The target is 2-C-methyl-D-erythritol 2,4-cyclodiphosphate synthase from Chlamydia trachomatis serovar D: MTEIPSSFVLPDPEWIYRVGIGQDSHRFLPDEDPKPCILGGIIFENTPGFEANSDGDVVFHAICNAFSSVTHKGILGGLADELLKTKGITDSVVYLQEAVASLKPTQRVSHLAITIEGKRPKLLPQLPSMRKRIAEVLHIPLDSINITATSGEGLTAMGQGYGVQCFCVLTIMEYCRY

The starting design is a 70-residue minibinder: MSFFKVDGPLSDDQYDEHYEYHERFWELTLTVLDIRAETGSIEAVEEYVASTDEIYQADLDKVVEWLKEQ

Predicted complex (target, then binder):
Amino acid sequence: MTEIPSSFVLPDPEWIYRVGIGQDSHRFLPDEDPKPCILGGIIFENTPGFEANSDGDVVFHAICNAFSSVTHKGILGGLADELLKTKGITDSVVYLQEAVASLKPTQRVSHLAITIEGKRPKLLPQLPSMRKRIAEVLHIPLDSINITATSGEGLTAMGQGYGVQCFCVLTIMEYCRY
Amino acid sequence: MSFFKVDGPLSDDQYDEHYEYHERFWELTLTVLDIRAETGSIEAVEEYVASTDEIYQADLDKVVEWLKEQ
Repeated sequence: MTEIPSSFVLPDPEWIYRVGIGQDSHRFLPDEDPKPCILGGIIFENTPGFEANSDGDVVFHAICNAFSSVTHKGILGGLADELLKTKGITDSVVYLQEAVASLKPTQRVSHLAITIEGKRPKLLPQLPSMRKRIAEVLHIPLDSINITATSGEGLTAMGQGYGVQCFCVLTIMEYCRY
Repeated sequence: MSFFKVDGPLSDDQYDEHYEYHERFWELTLTVLDIRAETGSIEAVEEYVASTDEIYQADLDKVVEWLKEQ
């Protein structure tokens, strides 16, 4: 028998925020390879794809890893491998959908901050489309997603054109009632 | 837990409808959580869900099943 003594008063409902960070990077395939370059769910026509077992979407992968840093549920290191092995799935939107599904009903993504480092492809014209695609999958407003892009002044392998790196920081707001 | 989704990309109109669905579903979910916390009753939650717009009920049922496991 567990009763709360009358001297205790239940606090008002509160929101807490959990912060997740995720990273991913992939090496470009040779320029002649026909695999498409996909970043943030957007195909970039004049750039080779990535060396990866999946479609190689570095942006979606970084977001998945950010979810995992809050949920403790491995999407890329476990579920993605199983989906490939058993169902032949290589589409990274499926991985991102599983990351969203890993949240509790009390939890919602409140904001994403994404930074992409690379020399190619040209990201700026497609940032609005990438934000929209991410917002669709995460069920959040466009104003809750920001993406910055840099070549890092060519100081890294990514800035020199050998691949792309992405970091994602997200906040998950959680509704707490005890 | 998976809720209503559509394979994208979405048109602007489809995006607005999709977003509106999820915003309203989130509000309904918070109400479900409040009813459970305030009453301690799954039956009260189930009565509330039955009173909601039919388009949300399949997803709200998933929230109710999650609550039963808590």

The binder's long first helix lies across the site. Its near end meets target Lys132, Ala135 and Glu136 and the loop from His139 to Pro141, its middle covers target Trp15 and Pro105 to Arg108, and its far end reaches target Tyr175 and Arg177. The binder's N-terminal loop runs beside target Gln97 and Ala101, while its third helix rests on target Lys104 to Thr106.

All structures here, and all verdicts on binding, come from computation rather than measurement. Each variant is made from the best design so far, called the parent.

## Variant 1: S2L+K5Q+P9Q+Y19L

In the starting binder, Tyr19 lies against target Ile140 and Pro141, and Lys5 against target Gln97. Binder Ser2 and Pro9 only graze the surface.

The set is predicted to be neutral, and the parent stays. Leu19 covers the same two target residues, suggesting that this hydrophobic contact does not need an aromatic ring. Binder Gln9 meets target Lys132, and the N-terminus trades target Ala101 and Pro105 for Phe44 to Asn46.

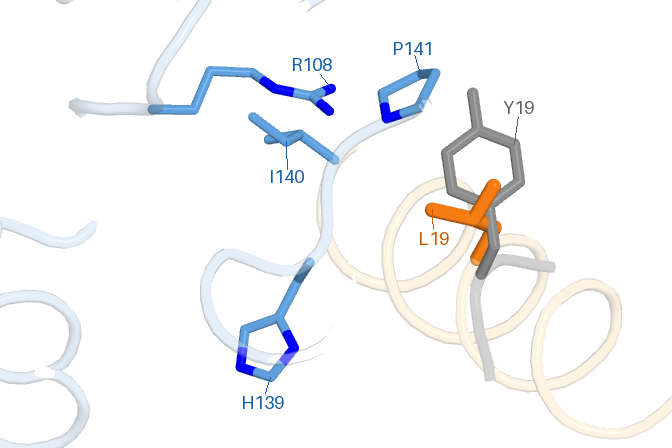
Y19L beside target Arg108, His139, Ile140 and Pro141, with the old side chain gray, the new one orange and target residues blue. In every panel, a dashed line is a polar contact in that particular model; only those that persist from model to model count as bonds in the text.

## Variant 2: V6T+S11T+E23D

Binder Glu23 forms a salt bridge with target Arg108, Ser11 brushes target Lys132, and Val6 has no stable partner.

Computed binding goes down, so the variant is dropped. The shorter Asp23 keeps the salt bridge, and both threonines make only glancing contact. The cost may lie elsewhere: binder Leu10 loses its backbone hydrogen bond to target Glu136, and binder Leu30 and Asp34 no longer pack against target Tyr175.

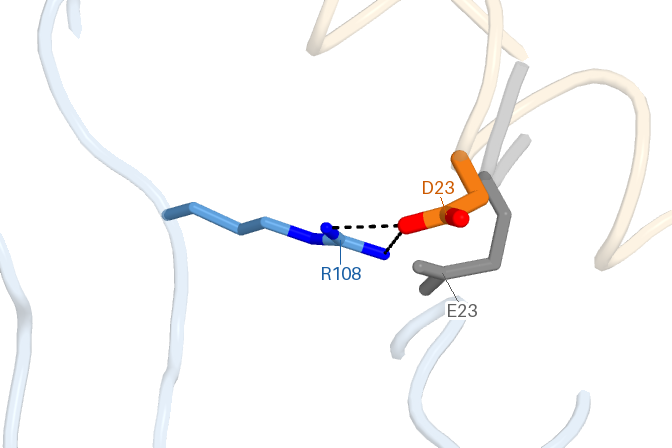
E23D beside target Arg108.

## Variant 3: S2P+D13E+K62R

Binder Ser2 lightly touches target Ala101, while Asp13 and Lys62 make no lasting contact with the target.

Predicted affinity increases, and this becomes the parent. None of the new side chains engages the target, so any effect is probably indirect. The backbone of binder Gly8 now hydrogen-bonds to target Arg133, and binder Leu33 and Arg36 gain contact with target Tyr178. No one replacement can be credited.

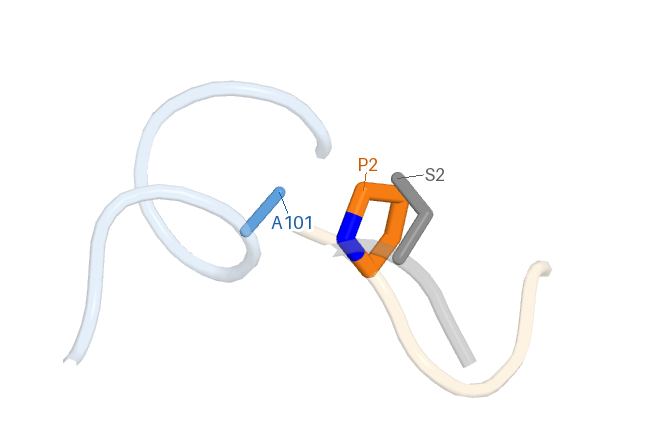
S2P near target Ala101.

## Variant 4: F3Y+H22T+W66Y

Binder Trp66 spans target Lys104, Pro105, Thr106 and Tyr178. Binder His22 leans on target His139, and Phe3 has no steady partner.

This variant is predicted to bind far more weakly and is discarded. Tyr66 reaches only target Lys104 and Pro105, though Thr22 still meets His139 and Tyr3 finds Ala101. Binder Val6, Gly8 and His18 also lose hydrogen bonds. The smaller ring at position 66 plausibly accounts for part of the drop.

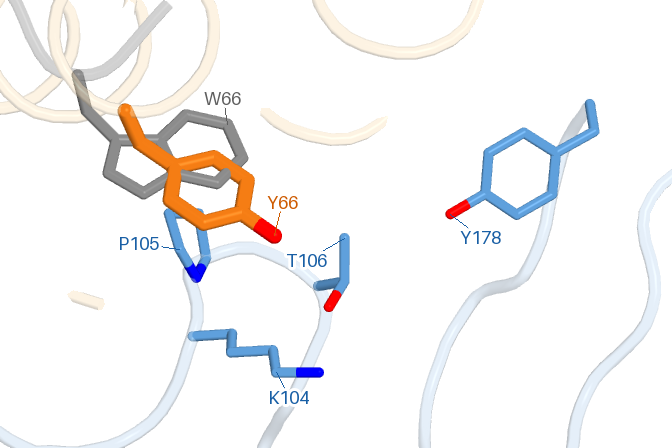
W66Y with target Lys104, Pro105, Thr106 and Tyr178.

## Variant 5: P9Y+D12W+Y15I

Binder Asp12 pairs with target Lys132. Binder Tyr15 sits on target Ala135 and Glu136 and hydrogen-bonds to the Ile140 backbone, while Pro9 skims target Arg133 and Glu136.

Computed binding goes down sharply, leaving the parent in place. The binder docks differently, with Tyr9 hydrogen-bonding to target Lys132 and neither Trp12 nor Ile15 holding a contact. Removing both the salt bridge and the tyrosine probably unmoors this end of the helix.

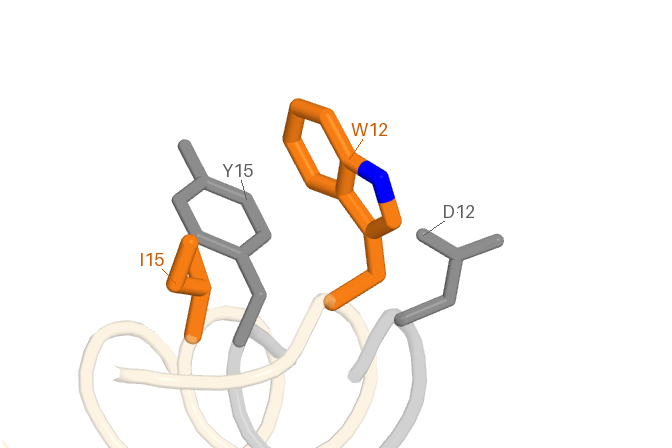
D12W+Y15I with the old binder laid onto the new pose, and no target residue close enough to draw.

## Variant 6: P2S+H18D+Y19F+E46R

Binder His18 hydrogen-bonds to the target's Glu136 backbone and to His139, which it also packs against. Binder Tyr19 covers target Ile140 and Pro141, while Pro2 and Glu46 have no stable contacts.

The combination is predicted to be deleterious and is not kept. Phe19 preserves the tyrosine's packing, but Asp18 retains only the hydrogen bond to target His139. Losing the histidine ring is a likely cause, although undoing S2P may also contribute.

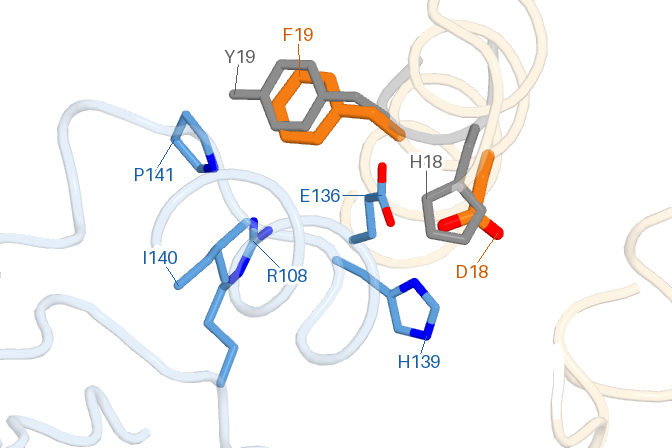
H18D+Y19F among target Arg108, Glu136, His139, Ile140 and Pro141.

## Variant 7: F3I+L10R+L33M+D34Y

The backbone of binder Leu10 hydrogen-bonds to target Lys132 and Glu136. Binder Leu33 contacts target Thr106, Tyr175 and Tyr178, Asp34 hydrogen-bonds to target Tyr175, and Phe3 is unengaged.

Predicted affinity decreases greatly, and the parent stands. Arg10 gains a salt bridge to target Glu136 but loses the backbone bonds. Met33 exchanges target Tyr178 for Pro105, and Tyr34 leaves Tyr175 for the target's Phe8, Leu10 and Pro11. The new contacts apparently fail to repay those lost at both ends of the helix.

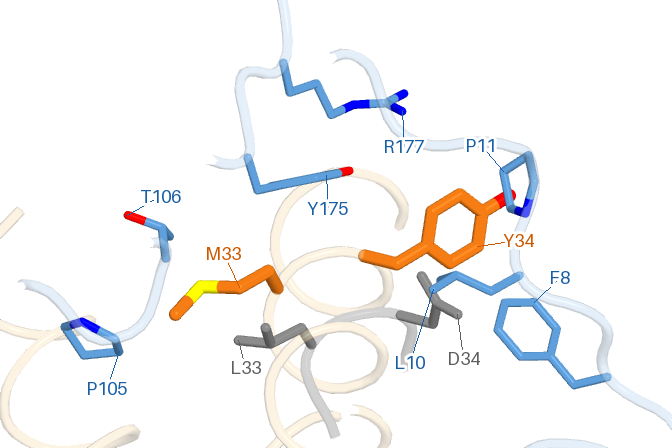
L33M+D34Y with target Phe8, Leu10, Pro11, Pro105, Thr106, Tyr175 and Arg177.

## Variant 8: D7K+Y19L+L33Y+E46R

Binder Leu33 sits among target Thr106, Tyr175 and Tyr178, and Tyr19 on target Ile140 and Pro141. Binder Asp7 grazes target Arg133, and Glu46 has no partner.

The variant is predicted to bind more weakly and is set aside. Leu19 keeps its predecessor's contacts. Tyr33 extends to target Cys176 and hydrogen-bonds to the Arg177 backbone, but both it and binder Arg36 lose target Tyr178. That loss may matter, as may placing a positive Lys7 near target Arg133, whose bond to binder Gly8 disappears.

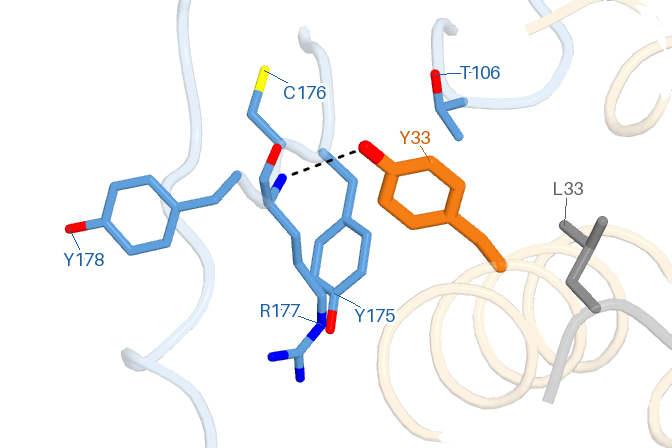
L33Y with target Thr106 and Tyr175 to Tyr178.

## Variant 9: K5S+Y15H+D34F

Binder Tyr15 contacts target Ala135, Glu136 and the Ile140 backbone, and Asp34 hydrogen-bonds to target Tyr175. Binder Lys5 only brushes target Gln97 and His139.

Computed binding goes down steeply, so the parent is retained. The binder shifts, with His15 contacting target Lys132 and Glu136 but missing Ile140. Phe34 leaves target Tyr175 for Phe8, Leu10, Pro11 and Tyr178 on the target. The lost hydrogen bonds echo variants 5 and 7 and may explain the drop, though neither position is tested alone.

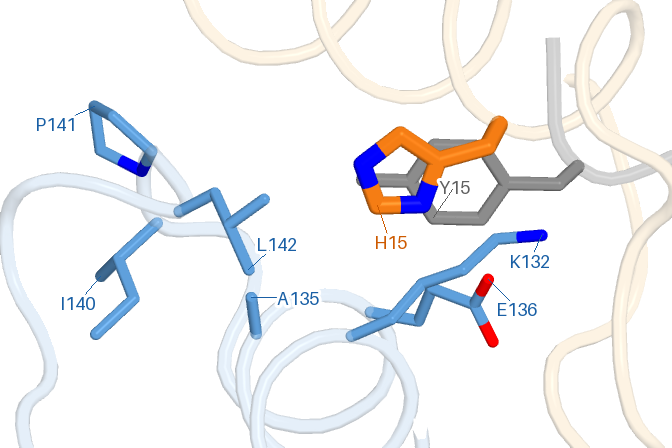
Y15H with target Lys132, Ala135, Glu136 and Ile140 to Leu142.

## Variant 10: D7T+S11T+Y19L+E20A

Of these binder residues, only Tyr19 has firm contacts, with target Ile140 and Pro141. Asp7 and Ser11 skim target Arg133 and Lys132 respectively, and Glu20 has no regular partner.

Predicted affinity increases slightly, and the replacements are carried forward. Leu19 again takes over the tyrosine's packing, Thr7 lightly touches target Gln97, and binder Thr29 loses contact with target Pro105. The contacts do not explain this small gain.

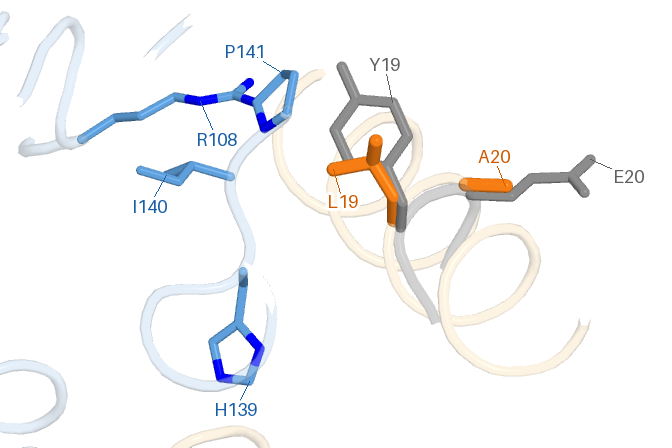
Y19L+E20A near target Arg108, His139, Ile140 and Pro141.

## Variant 11: V6T+G8E+E23D

Binder Val6 rests on target Glu136 and makes a backbone hydrogen bond to Gln97. The backbone of binder Gly8 bonds to target Arg133, and Glu23 pairs with target Arg108.

The set is predicted to be beneficial and becomes the parent. Thr6 hydrogen-bonds to target Gln97, makes a backbone bond to Arg133, and packs against Glu136 and Val137. Glu8 hardly touches the target, and Asp23 keeps the salt bridge. Binder Pro9 settles onto target Arg133, and Trp26 reaches target Met173.

A better seated loop is a reasonable explanation. However, V6T and E23D also appear in variant 2, where computed binding goes down, so their value seems to depend on the surrounding sequence.

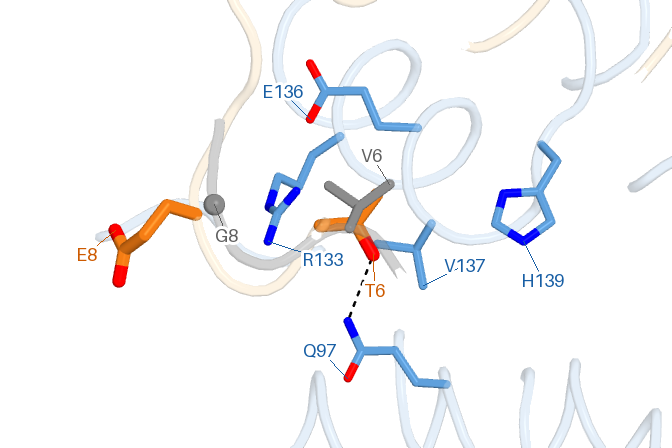
V6T+G8E with target Gln97, Arg133, Glu136, Val137 and His139.

## Variant 12: D12E+D23E+L30M+V63F

Binder Asp12 and Asp23 form salt bridges with target Lys132 and Arg108 respectively. Binder Leu30 contacts target Trp15 and Tyr175, and Val63 meets target Pro105.

Predicted affinity decreases markedly, and the variant is rejected. Glu23, Met30 and Phe63 keep the same partners, but Glu12 loses its salt bridge and binder Thr6 lets go of target Arg133 and Val137. Side-chain length may matter as well as charge at position 12, and the new hydrophobic residues may fit less well.

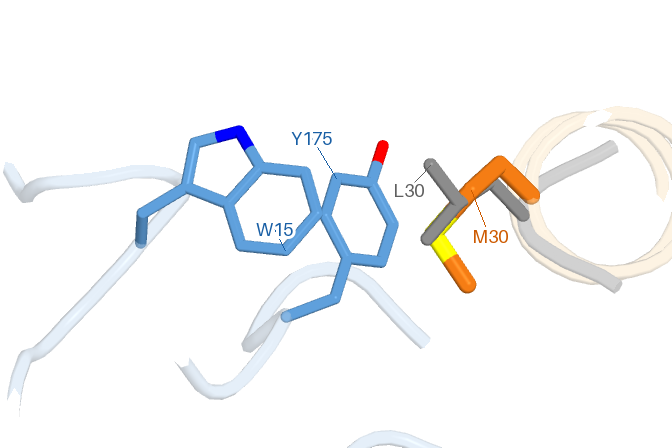
L30M with target Trp15 and Tyr175.

## Variant 13: P2H+L19Q+H22Q

Binder Leu19 covers target Ile140 and Pro141. Binder His22 lies against target His139, which Pro2 just reaches.

These replacements are predicted to be strongly deleterious, so the parent is unchanged. Gln19 still contacts target Ile140 and adds a hydrogen bond to its backbone, but loses Pro141. Gln22 stays on target His139, and His2 finds no stable partner. Flexible polar amides probably cover this loop less well than a leucine and a ring.

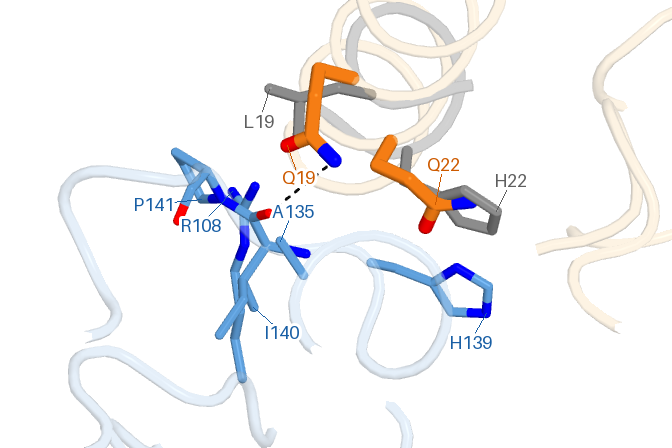
L19Q+H22Q with target Arg108, Ala135, His139, Ile140 and Pro141.

## Variant 14: T6V+E8G+H22G

Binder Thr6 engages target Gln97, Arg133, Glu136 and Val137. Binder Glu8 grazes target Arg133, and His22 rests on target His139.

Computed binding goes down, and the variant is not adopted. Val6 and Gly8 make only backbone hydrogen bonds, to target Gln97 and Arg133 respectively. Gly22 has no side chain to offer target His139, which binder Phe4 now contacts. Either the loop reversions or the missing ring could be responsible.

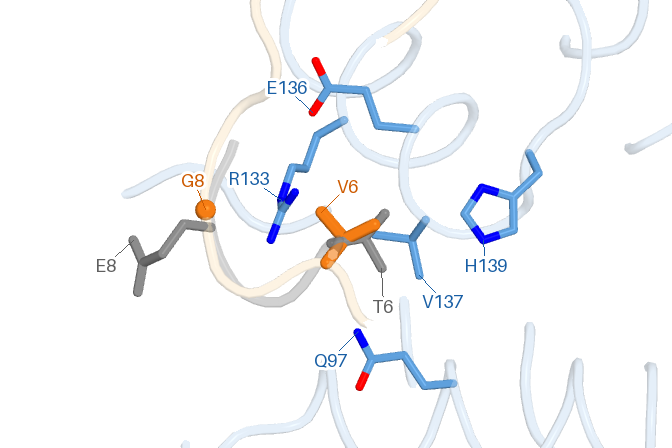
T6V+E8G with target Gln97, Arg133, Glu136, Val137 and His139.

## Variant 15: P9A+W26L+L30I

Binder Trp26 spreads across target Trp15, Thr106, Gln107, Arg108 and Met173. Binder Leu30 touches target Trp15 and Tyr175, and Pro9 lies on target Arg133.

This variant is predicted to bind much more weakly, and the parent stays. Leu26 reaches only target Trp15 and Arg108, whereas Ile30 keeps both partners. Binder Ala9 makes only faint contact, and Thr6 loses its hydrogen bonds. Leucine probably cannot fill the space the indole occupied, and the looser loop may add to the cost.

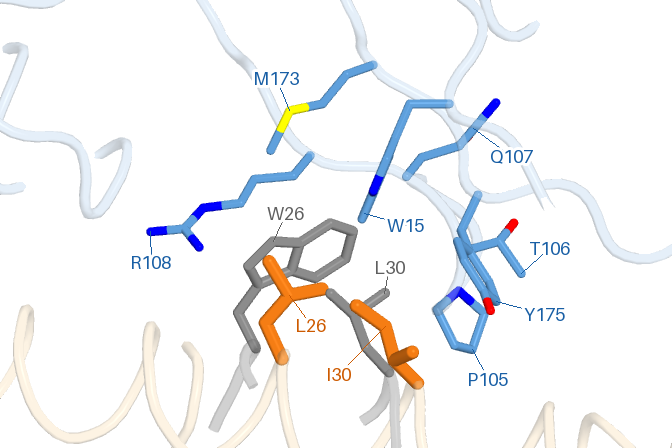
W26L+L30I with target Trp15, Pro105 to Arg108, Met173 and Tyr175.

## What the predictions favor

The best design is variant 11, which combines the replacements of variants 3, 10 and 11 and is predicted to bind far more tightly than the start, with a confidently modelled interface: MPFFKTTEPLTDEQYDEHLAYHDRFWELTLTVLDIRAETGSIEAVEEYVASTDEIYQADLDRVVEWLKEQ

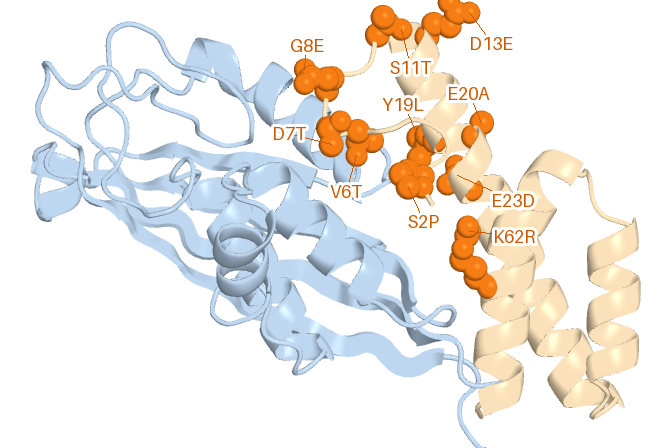
The whole final complex, with the target pale blue, the binder pale orange and side chains that differ from the start as orange spheres.

Every variant changes several residues, so preferences at single positions are inferences. The predictions favor a hydrophobic center, with binder Trp26 and Leu30 over target Trp15, Leu33 against target Tyr175 and Tyr178, and Val63 and Trp66 on target Pro105. Along the target's Ala135 to Leu142 stretch, they favor binder Tyr15 and His18, which both pack and hydrogen-bond to the target backbone, together with a hydrophobic residue such as leucine at 19 and histidine at 22.

Acidic binder residues meet the target's positive charges: Asp12 with Lys132, Asp23 or Glu23 with Arg108, and Asp34 and Glu38 with Arg177. The N-terminal loop does best with backbone hydrogen bonds to target Lys132, Arg133 and Glu136 and, in the final sequence, Thr6 bonded to target Gln97.

The predictions argue against shrinking either tryptophan, replacing Asp12, Tyr15 or the two histidines, making position 19 polar, or putting an aromatic ring at 34. The computed gains come from sets that adjust the loop and peripheral positions while preserving the helices' main contacts.